Scientist: This site on bacterial aspartate 1-decarboxylase mixes hydrophobic side chains with amides, acids and bases. How does a nanobody cover the greasy parts and still satisfy the polar ones?

The target is MKIEVLKSKLQQVNVTEANLAYRGSITIDEDLMDEADMHEWELVHVNNATNGTRLITYILKGRRGSGEILMNGGAALHAKKGDKIHILSFCSIKKSKAKSHEPIIILTDDFNKVIGKKRQVKNEKISINN

The starting nanobody is QVQLQESGGGLVQAGSSLRLACAATGSTSNILVMGWYRQAPGKQRGMVAIIEDDGKTKYADSVKGRFTISRDNAKNTVYLQMNSLKPEDTATYYCHAVREVLIGGDWDWEKYWGQGTQVTVSS

In silico complex, binder last:
């Protein structure tokens, strides 16, 4: 039996433009795609942390190094420039592999440049303290 | 909330060295990344150097071999040693930090900026 699990996440990236005149998609800087193991035409979920909306769309390759994140066509109805979004990619794995699966989580700066990569550590006490 | 306080900026001659420091205070647990960005007049703010909590570093190409970032996790302080300074290094230098937080059972990131410190390199 296979299950769908999180493969990778671009967490807290900034929408740089929203344009209704283009085909429905999300354009992503190719540097971000490479770090997150995301590919052109790949299906992604987009969670808008600014306004609470969610959508499913596909990726178009953006200009490398630009920091661009473009919400195109129908995706532009769900976001505007400056919104913070999460972009999630999923994969199918055998259920028996679920406990050893480690998704890729990409940390960016406010300019959509990669500044870190984290493999999620399951439920270890990451300090909520001082 | 995290407060970032930069120090160590100033006016120096080309070829000189400076050391910047940035201390983090407040809710400083789980600071994953600290670093330095800079912004010259009329330009966008850009990364200079970053250091992760495990010591992994990344540098802008323009400063490799001249600048060294280091971090004292016990003091929650990041340093930037700037050697062989050039006039093109003239900018406001901003401290940056990213803290991992748990909000309602979900991990997210809080991003902080300092007020900036001026570095001016005269020819």
């Amino acid at each position: 039996m296979k299950i769908e699990v999180l493969k990778s996440k671009l967490q807290q990236v900034n929408v740089t433009e929203a344009n209704l005149a283009y085909r429905g998609s999300i354009t992503i800087d190719e540097d971000l795609m490479d770090e997150a193991d995301m590919h052109e035409w790949e299906l992604v979920h987009v969670n808008n942390a600014t306004n609470g909306t969610r959508l499913i769309t596909y990726i178009l390759k953006g200009r490398r190094g630009s920091g661009e994140i473009l919400m195109n066509g129908g995706a532009a109805l769900h976001a505007k420039k400056g919104d913070k979004i999460h972009i999630l990619s999923f994969c199918s794995i055998k259920k028996s592999k679920a406990k050893s699966h480690e998704p890729i989580i990409i940390l960016t700066d406010d300019f959509n440049k990669v500044i870190g990569k984290k493999r999620q550590v399951k439920n270890e006490k990451i300090s909520i303290n001082n | 909330q995290v407060q970032l306080q930069e120090s160590g900026g100033g006016l120096v001659q080309a070829g000189s060295s400076l050391r910047l420091a940035c201390a983090a205070t407040g809710s400083t647990s789980n600071i994953l990344v600290m670093g330095w960005y800079r912004q010259a007049p009329g330009k966008q703010r850009g990364m200079v150097a970053i250091i992760e909590d495990d010591g992994k570093t990344k540098y802008a190409d323009s400063v490799k071999g001249r600048f060294t970032i280091s971090r004292d996790n016990a003091k929650n302080t990041v340093y930037l040693q700037m050697n062989s300074l050039k006039p093109e290094d003239t900018a406001t230098y901003y401290c940056h930090a990213v803290r991992e937080v748990l909000i309602g059972g979900d991990w997210d990131w809080e991003k902080y900026w300092g007020q900036g410190t001026q570095v001016t390199v005269s020819s």

Colleague: The structures and outcomes here come from computation, not experiment. Numbering is sequential along each chain, with no antibody scheme. Mutations are always in the binder, and each candidate is compared with the template, the best design so far.

Scientist: Take S29D/L102Y/D108R. In CDR1, S29 grazes target N129. In CDR3, L102 has no lasting partner and D108 hydrogen-bonds to target Q11 and Q12.

Colleague: Predicted affinity holds level, so the template stays. Y102 reaches target K125, D29 engages nothing, and R108 only brushes the glutamines. Gains and losses may cancel.

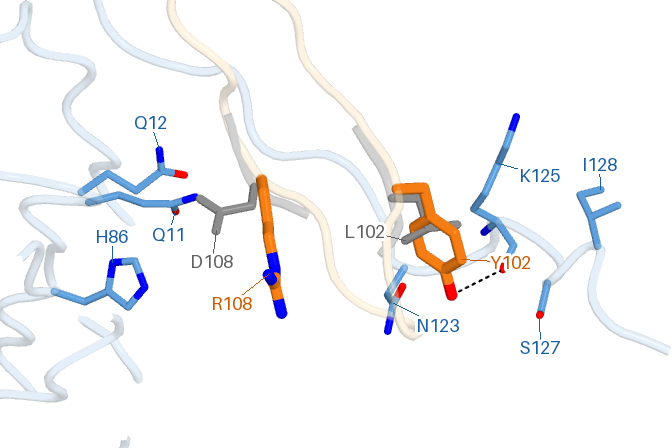
D108R and L102Y near target Q11, Q12 and K125, with old side chains gray, new ones orange and target residues blue. Here and below, any dashes link polar atoms that lie close in one sampled model; some don't hold up in repeat predictions, and the text doesn't count them.

Scientist: What about W107D/D108W? Binder W107 touches target I126 and bonds through its backbone to target Q11.

Colleague: Again predicted affinity is steady, and neither is kept. D107 retains the backbone bond and adds one to target Q120. W108 lies against target Q12, A49, K84 and H86, perhaps substituting packing for hydrogen bonds.

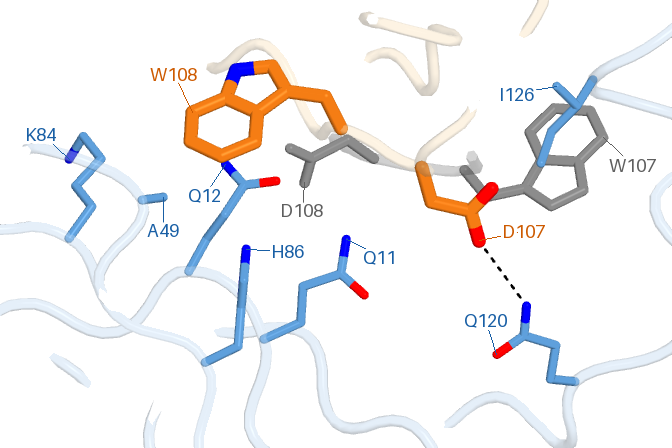
D108W and W107D with target Q11, Q12, H86 and Q120.

Scientist: And S29H/V98I/K111H? In CDR3, V98 rests on target L107, and K111 bonds to the backbone of target Q12 and T108.

Colleague: Predicted affinity falls sharply, and all are dropped. The binder has no reliable placement, so contacts cannot tell us which mutation is responsible.

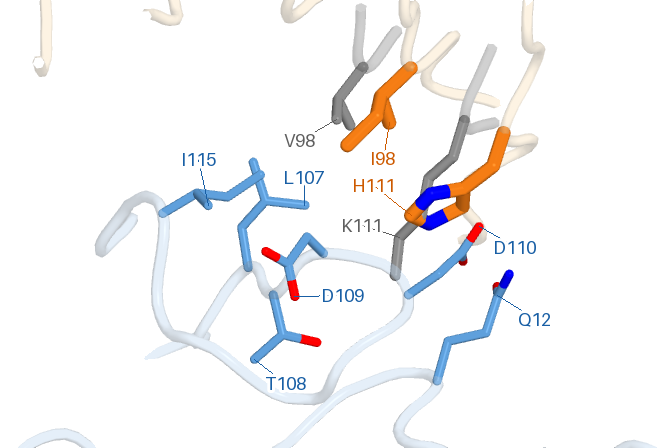
K111H and V98I with target Q12, L107 and T108.

Scientist: Next is W107F/W109N. Binder W109 covers target Q11, I105, I106 and L107, and its backbone bonds to target Q12.

Colleague: Predicted affinity rises, making this the template. N109 keeps that bond and sits against both glutamines, while F107's backbone bonds to target K9. Binder L32 now meets target L107, and binder V33 and V98 meet target I115. Less bulk may let these residues settle in, though neither mutation is isolated.

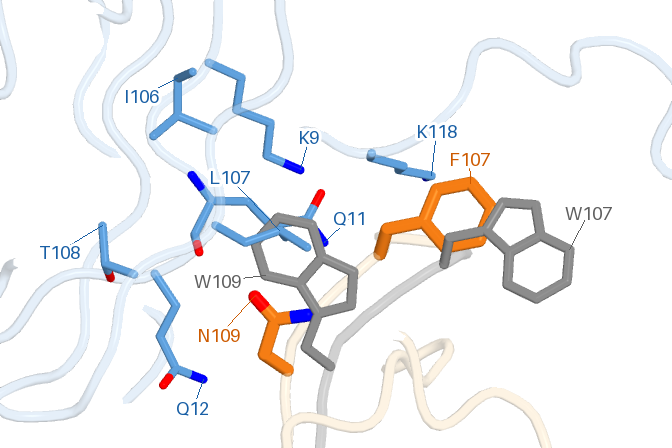
W109N and W107F with target K9, Q11, Q12 and L107.

Scientist: How does E52Q/F107W do? E52, in CDR2, lies against target G116, and F107 has that backbone bond.

Colleague: There is no real change in predicted affinity, so both are left out. Q52 bonds to the backbone of target K117 and W107 regains target I126. The contacts don't explain why this brings no benefit.

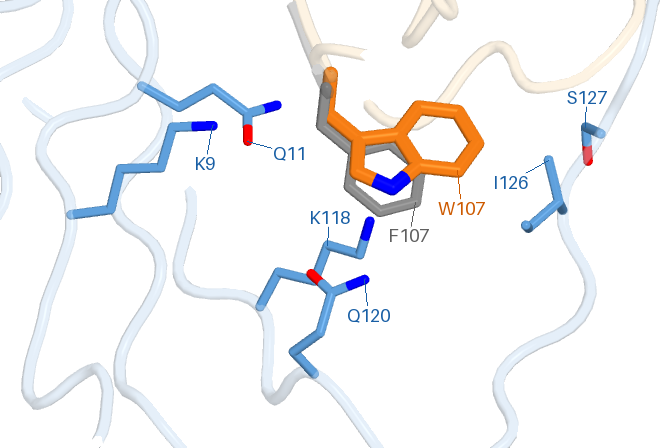
F107W with target K9, Q11 and I126.

Scientist: Consider D108W/N109W. D108 now bonds to target Q12 and H86, and N109 adjoins the glutamines.

Colleague: Predicted affinity stays about even, and the template stands. W109 recovers its hydrophobic patch, but binder L32, V33 and V98 lose their recent contacts. W108, against target Q12, A49 and H86, may compensate.

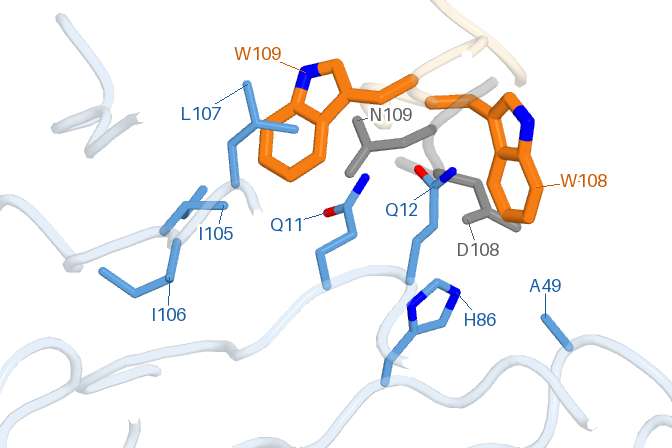
N109W and D108W with target Q11, Q12, H86 and L107.

Scientist: What of E52W/K111N? E52 touches target G116, while K111 bonds to target Q12 and T108 and touches target D110.

Colleague: It is a tie in predicted affinity, so neither is adopted. W52 spreads over target L107 and I115 through K118, and N111 bonds to target D110. Binder L32 loses target L107, among other rearrangements, so the extra coverage may just be a trade.

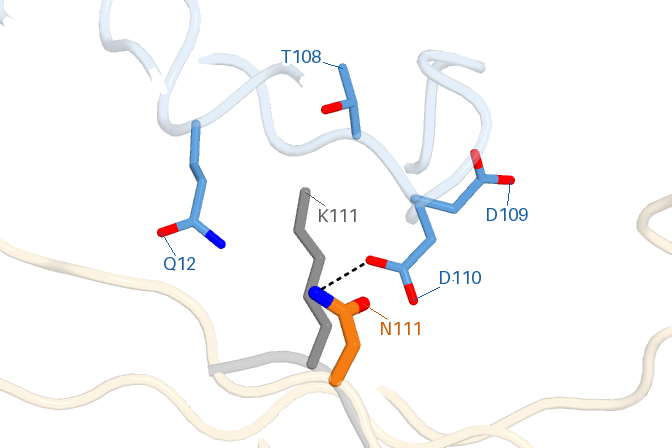
K111N with target Q12, T108 and D110.

Scientist: Now D54F/D108Q/K111H. D54, in CDR2, has no consistent partner. D108 holds target Q12 and H86, and K111 holds target Q12 and T108.

Colleague: Up goes predicted affinity, and all three enter the template. F54 lies against target R119, plausibly because a flat ring suits arginine. H111 contacts target D109 and bonds to target D110, while Q108 makes only glancing contact. Binder H96 also reaches target D109, and binder N109 gains bonds to target Q11. The credit can't be divided, but histidine at 111 is evidently compatible with a good design.

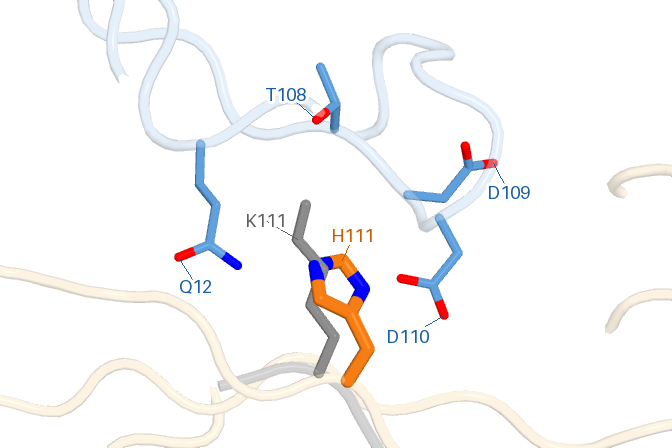
K111H with target Q12, T108, D109 and D110.

Scientist: Then F107D/N109W? F107 now skims target Q11, H86 and K118, and N109 bonds to both glutamines.

Colleague: Predicted affinity falls steeply, and both are discarded. D107 forms a salt bridge with target K118 but sits near the like charge of target E124. W109 lacks asparagine's bonds to target Q11, and binder L32, V33 and V98 lose their hydrophobic contacts. Repulsion and lost packing could both contribute.

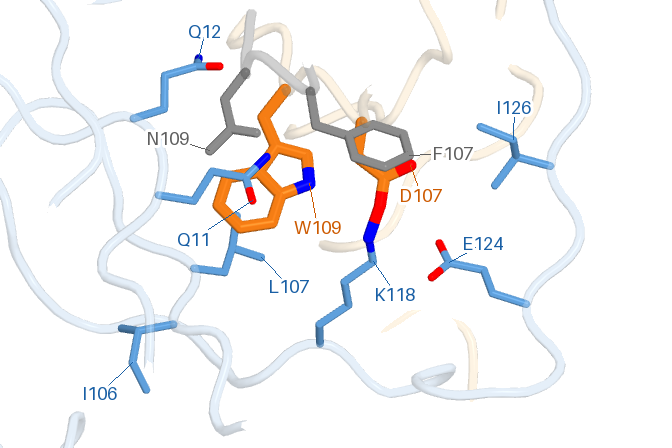
N109W and F107D with target Q11, L107, K118 and E124.

Scientist: And F54E/H111K? F54 rests on target R119, and H111 on target D109 and D110.

Colleague: The template stays, because predicted affinity falls. E54 finds no stable partner despite the arginine's opposite charge. K111 returns to target Q12 and T108, while binder H96 loses target D109 and binder N109 loses its bonds to target Q11. Charge matching alone seems a poor guide here.

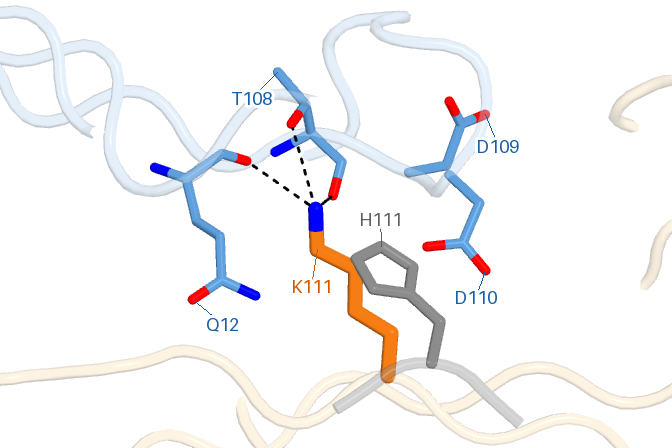
H111K with target Q12, T108, D109 and D110.

Scientist: What happens with E52Q/F54W? E52 just brushes target I115, G116 and K117, and F54 meets target R119.

Colleague: Predicted affinity rises, giving a new template. Q52 touches target G116 and bonds to the backbone of target K117. W54 stays against the arginine, although binder H111 loses its bond to target D110. The broader ring may help, since E52Q brought no predicted gain with a different partner mutation, but that template differed too.

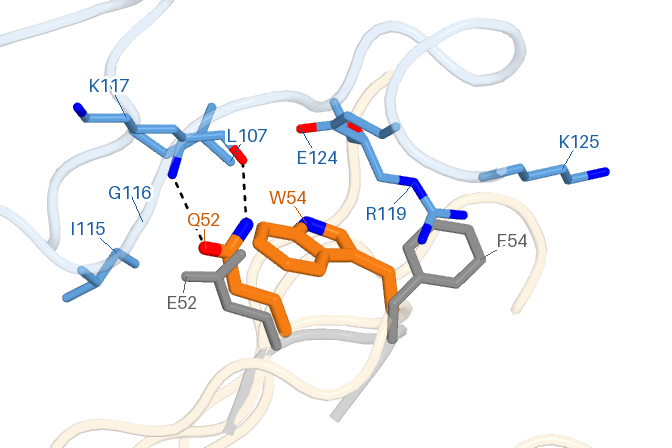
E52Q and F54W with target G116, K117 and R119.

Scientist: Take E100D/H111F. In CDR3, E100 bonds to target Q11 and both lies against and salt-bridges target K118. H111 touches target D109 and D110.

Colleague: Here predicted affinity falls, and neither is retained. D100 keeps the polar links but loses the packing, F111 touches the same aspartates, and the binder shifts. Shorter reach, or a nonpolar ring beside acids, may be the cost.

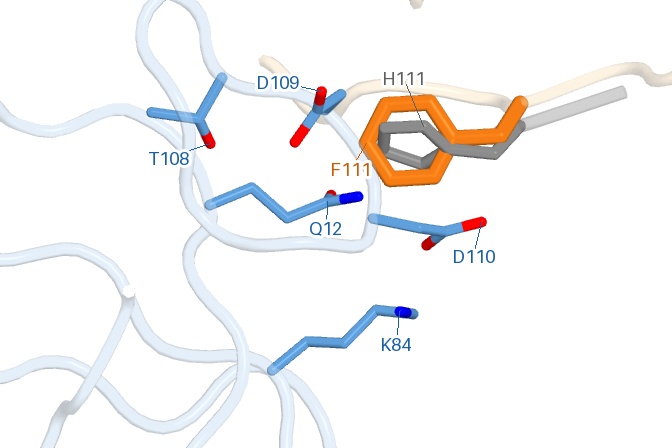
H111F with target D109 and D110.

Scientist: How about W54D/N109W/H111K? These residues currently meet the target's R119, its two glutamines and its two aspartates, respectively.

Colleague: The fall in predicted affinity is large, so the template holds. D54 loses the arginine, K111 returns to the backbone of target Q12 and T108, and W109 covers target I105 through L107. The binder moves, and its L32, V33 and Q52 lose packing. Undoing several contacts together probably accounts for it.

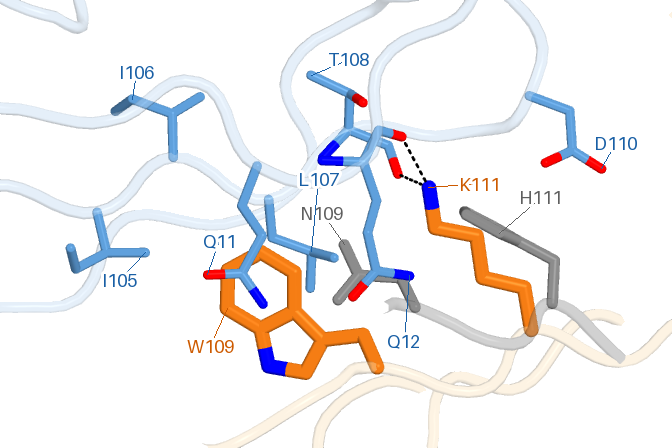
N109W and H111K with target Q11, Q12, L107 and T108.

Scientist: And Q52T/D106A? Q52 bonds to the backbone of target K117, while D106, in CDR3, grazes target R54.

Colleague: Predicted affinity falls, and both are set aside. T52 merely brushes target I115, A106 has no partner, and binder W54 moves from target R119 to K118. Threonine may be too short for the backbone bond.

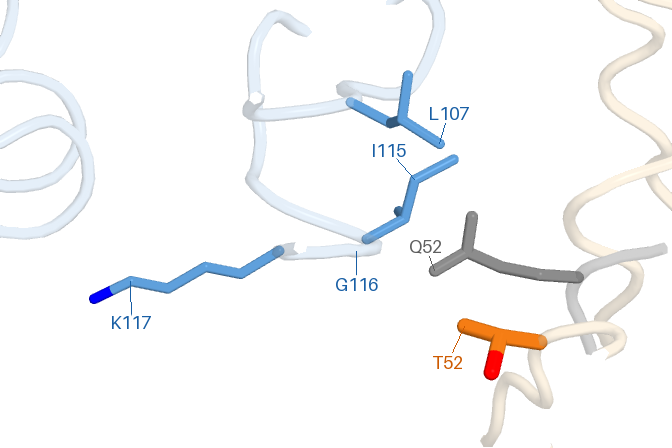
Q52T with target I115, G116 and K117.

Scientist: What about I50V/N109F? I50, in CDR2, rests on target I115, and N109 bonds to target Q11 and Q12.

Colleague: This pair also makes predicted affinity fall, and is not kept. V50 still touches target I115. F109 reaches target L107 but gives up the bonds to target Q11. Those bonds or valine's smaller surface could explain the drop.

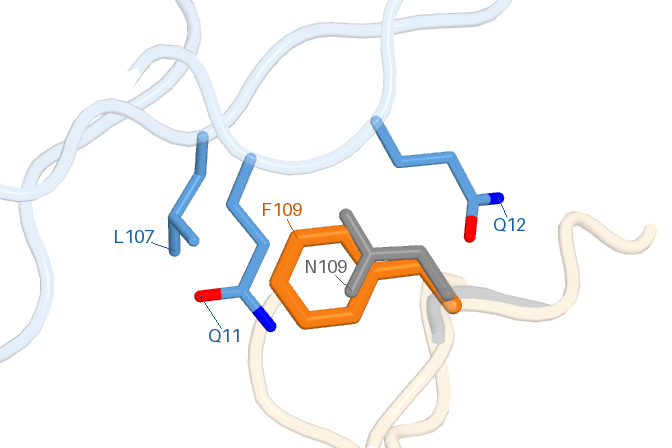
N109F with target Q11, Q12 and L107.

Scientist: Which design is best overall?

Colleague: The one carrying E52Q/D54W/W107F/D108Q/W109N/K111H, with a confidently modelled interface and predicted affinity far above the start.

Its sequence is QVQLQESGGGLVQAGSSLRLACAATGSTSNILVMGWYRQAPGKQRGMVAIIQDWGKTKYADSVKGRFTISRDNAKNTVYLQMNSLKPEDTATYYCHAVREVLIGGDFQNEHYWGQGTQVTVSS

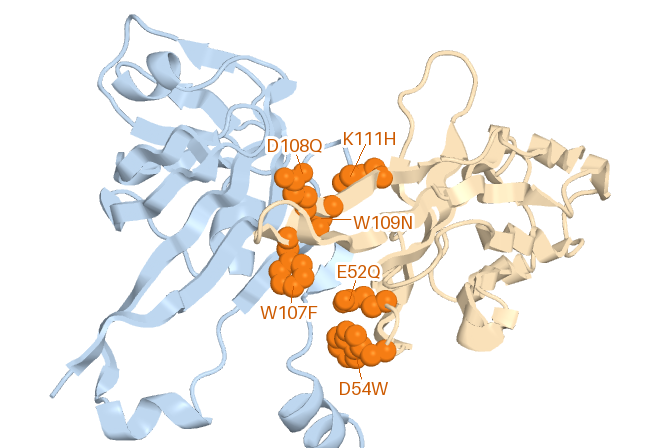
The final complex, with the target pale blue, the binder pale orange and side chains that differ from the start as orange spheres.

Scientist: So what does this target want from a binder?

Colleague: The predictions favor hydrophobic binder residues at 32, 33 and 50 against target L107 and I115, glutamine at 52 for the backbone of target K117, and an aromatic at 54 for target R119. In CDR3, they favor glutamate at 100 for target K118, asparagine at 109 for target Q11 and Q12, and histidine at 111 beside target D109 and D110. The binder's framework Y37, R45 and W113 cover target F111, and its K58 bonds to the backbone of target V114, though none of these is varied. Binder position 108 appears tolerant.

Avoid acids at binder 54 and shorter side chains at 50, 52 or 100, and be wary of an acid at 107 near target E124. Large rings at binder 109 at best tie with asparagine. Since every mutation comes with others, these are preferences inferred from combinations.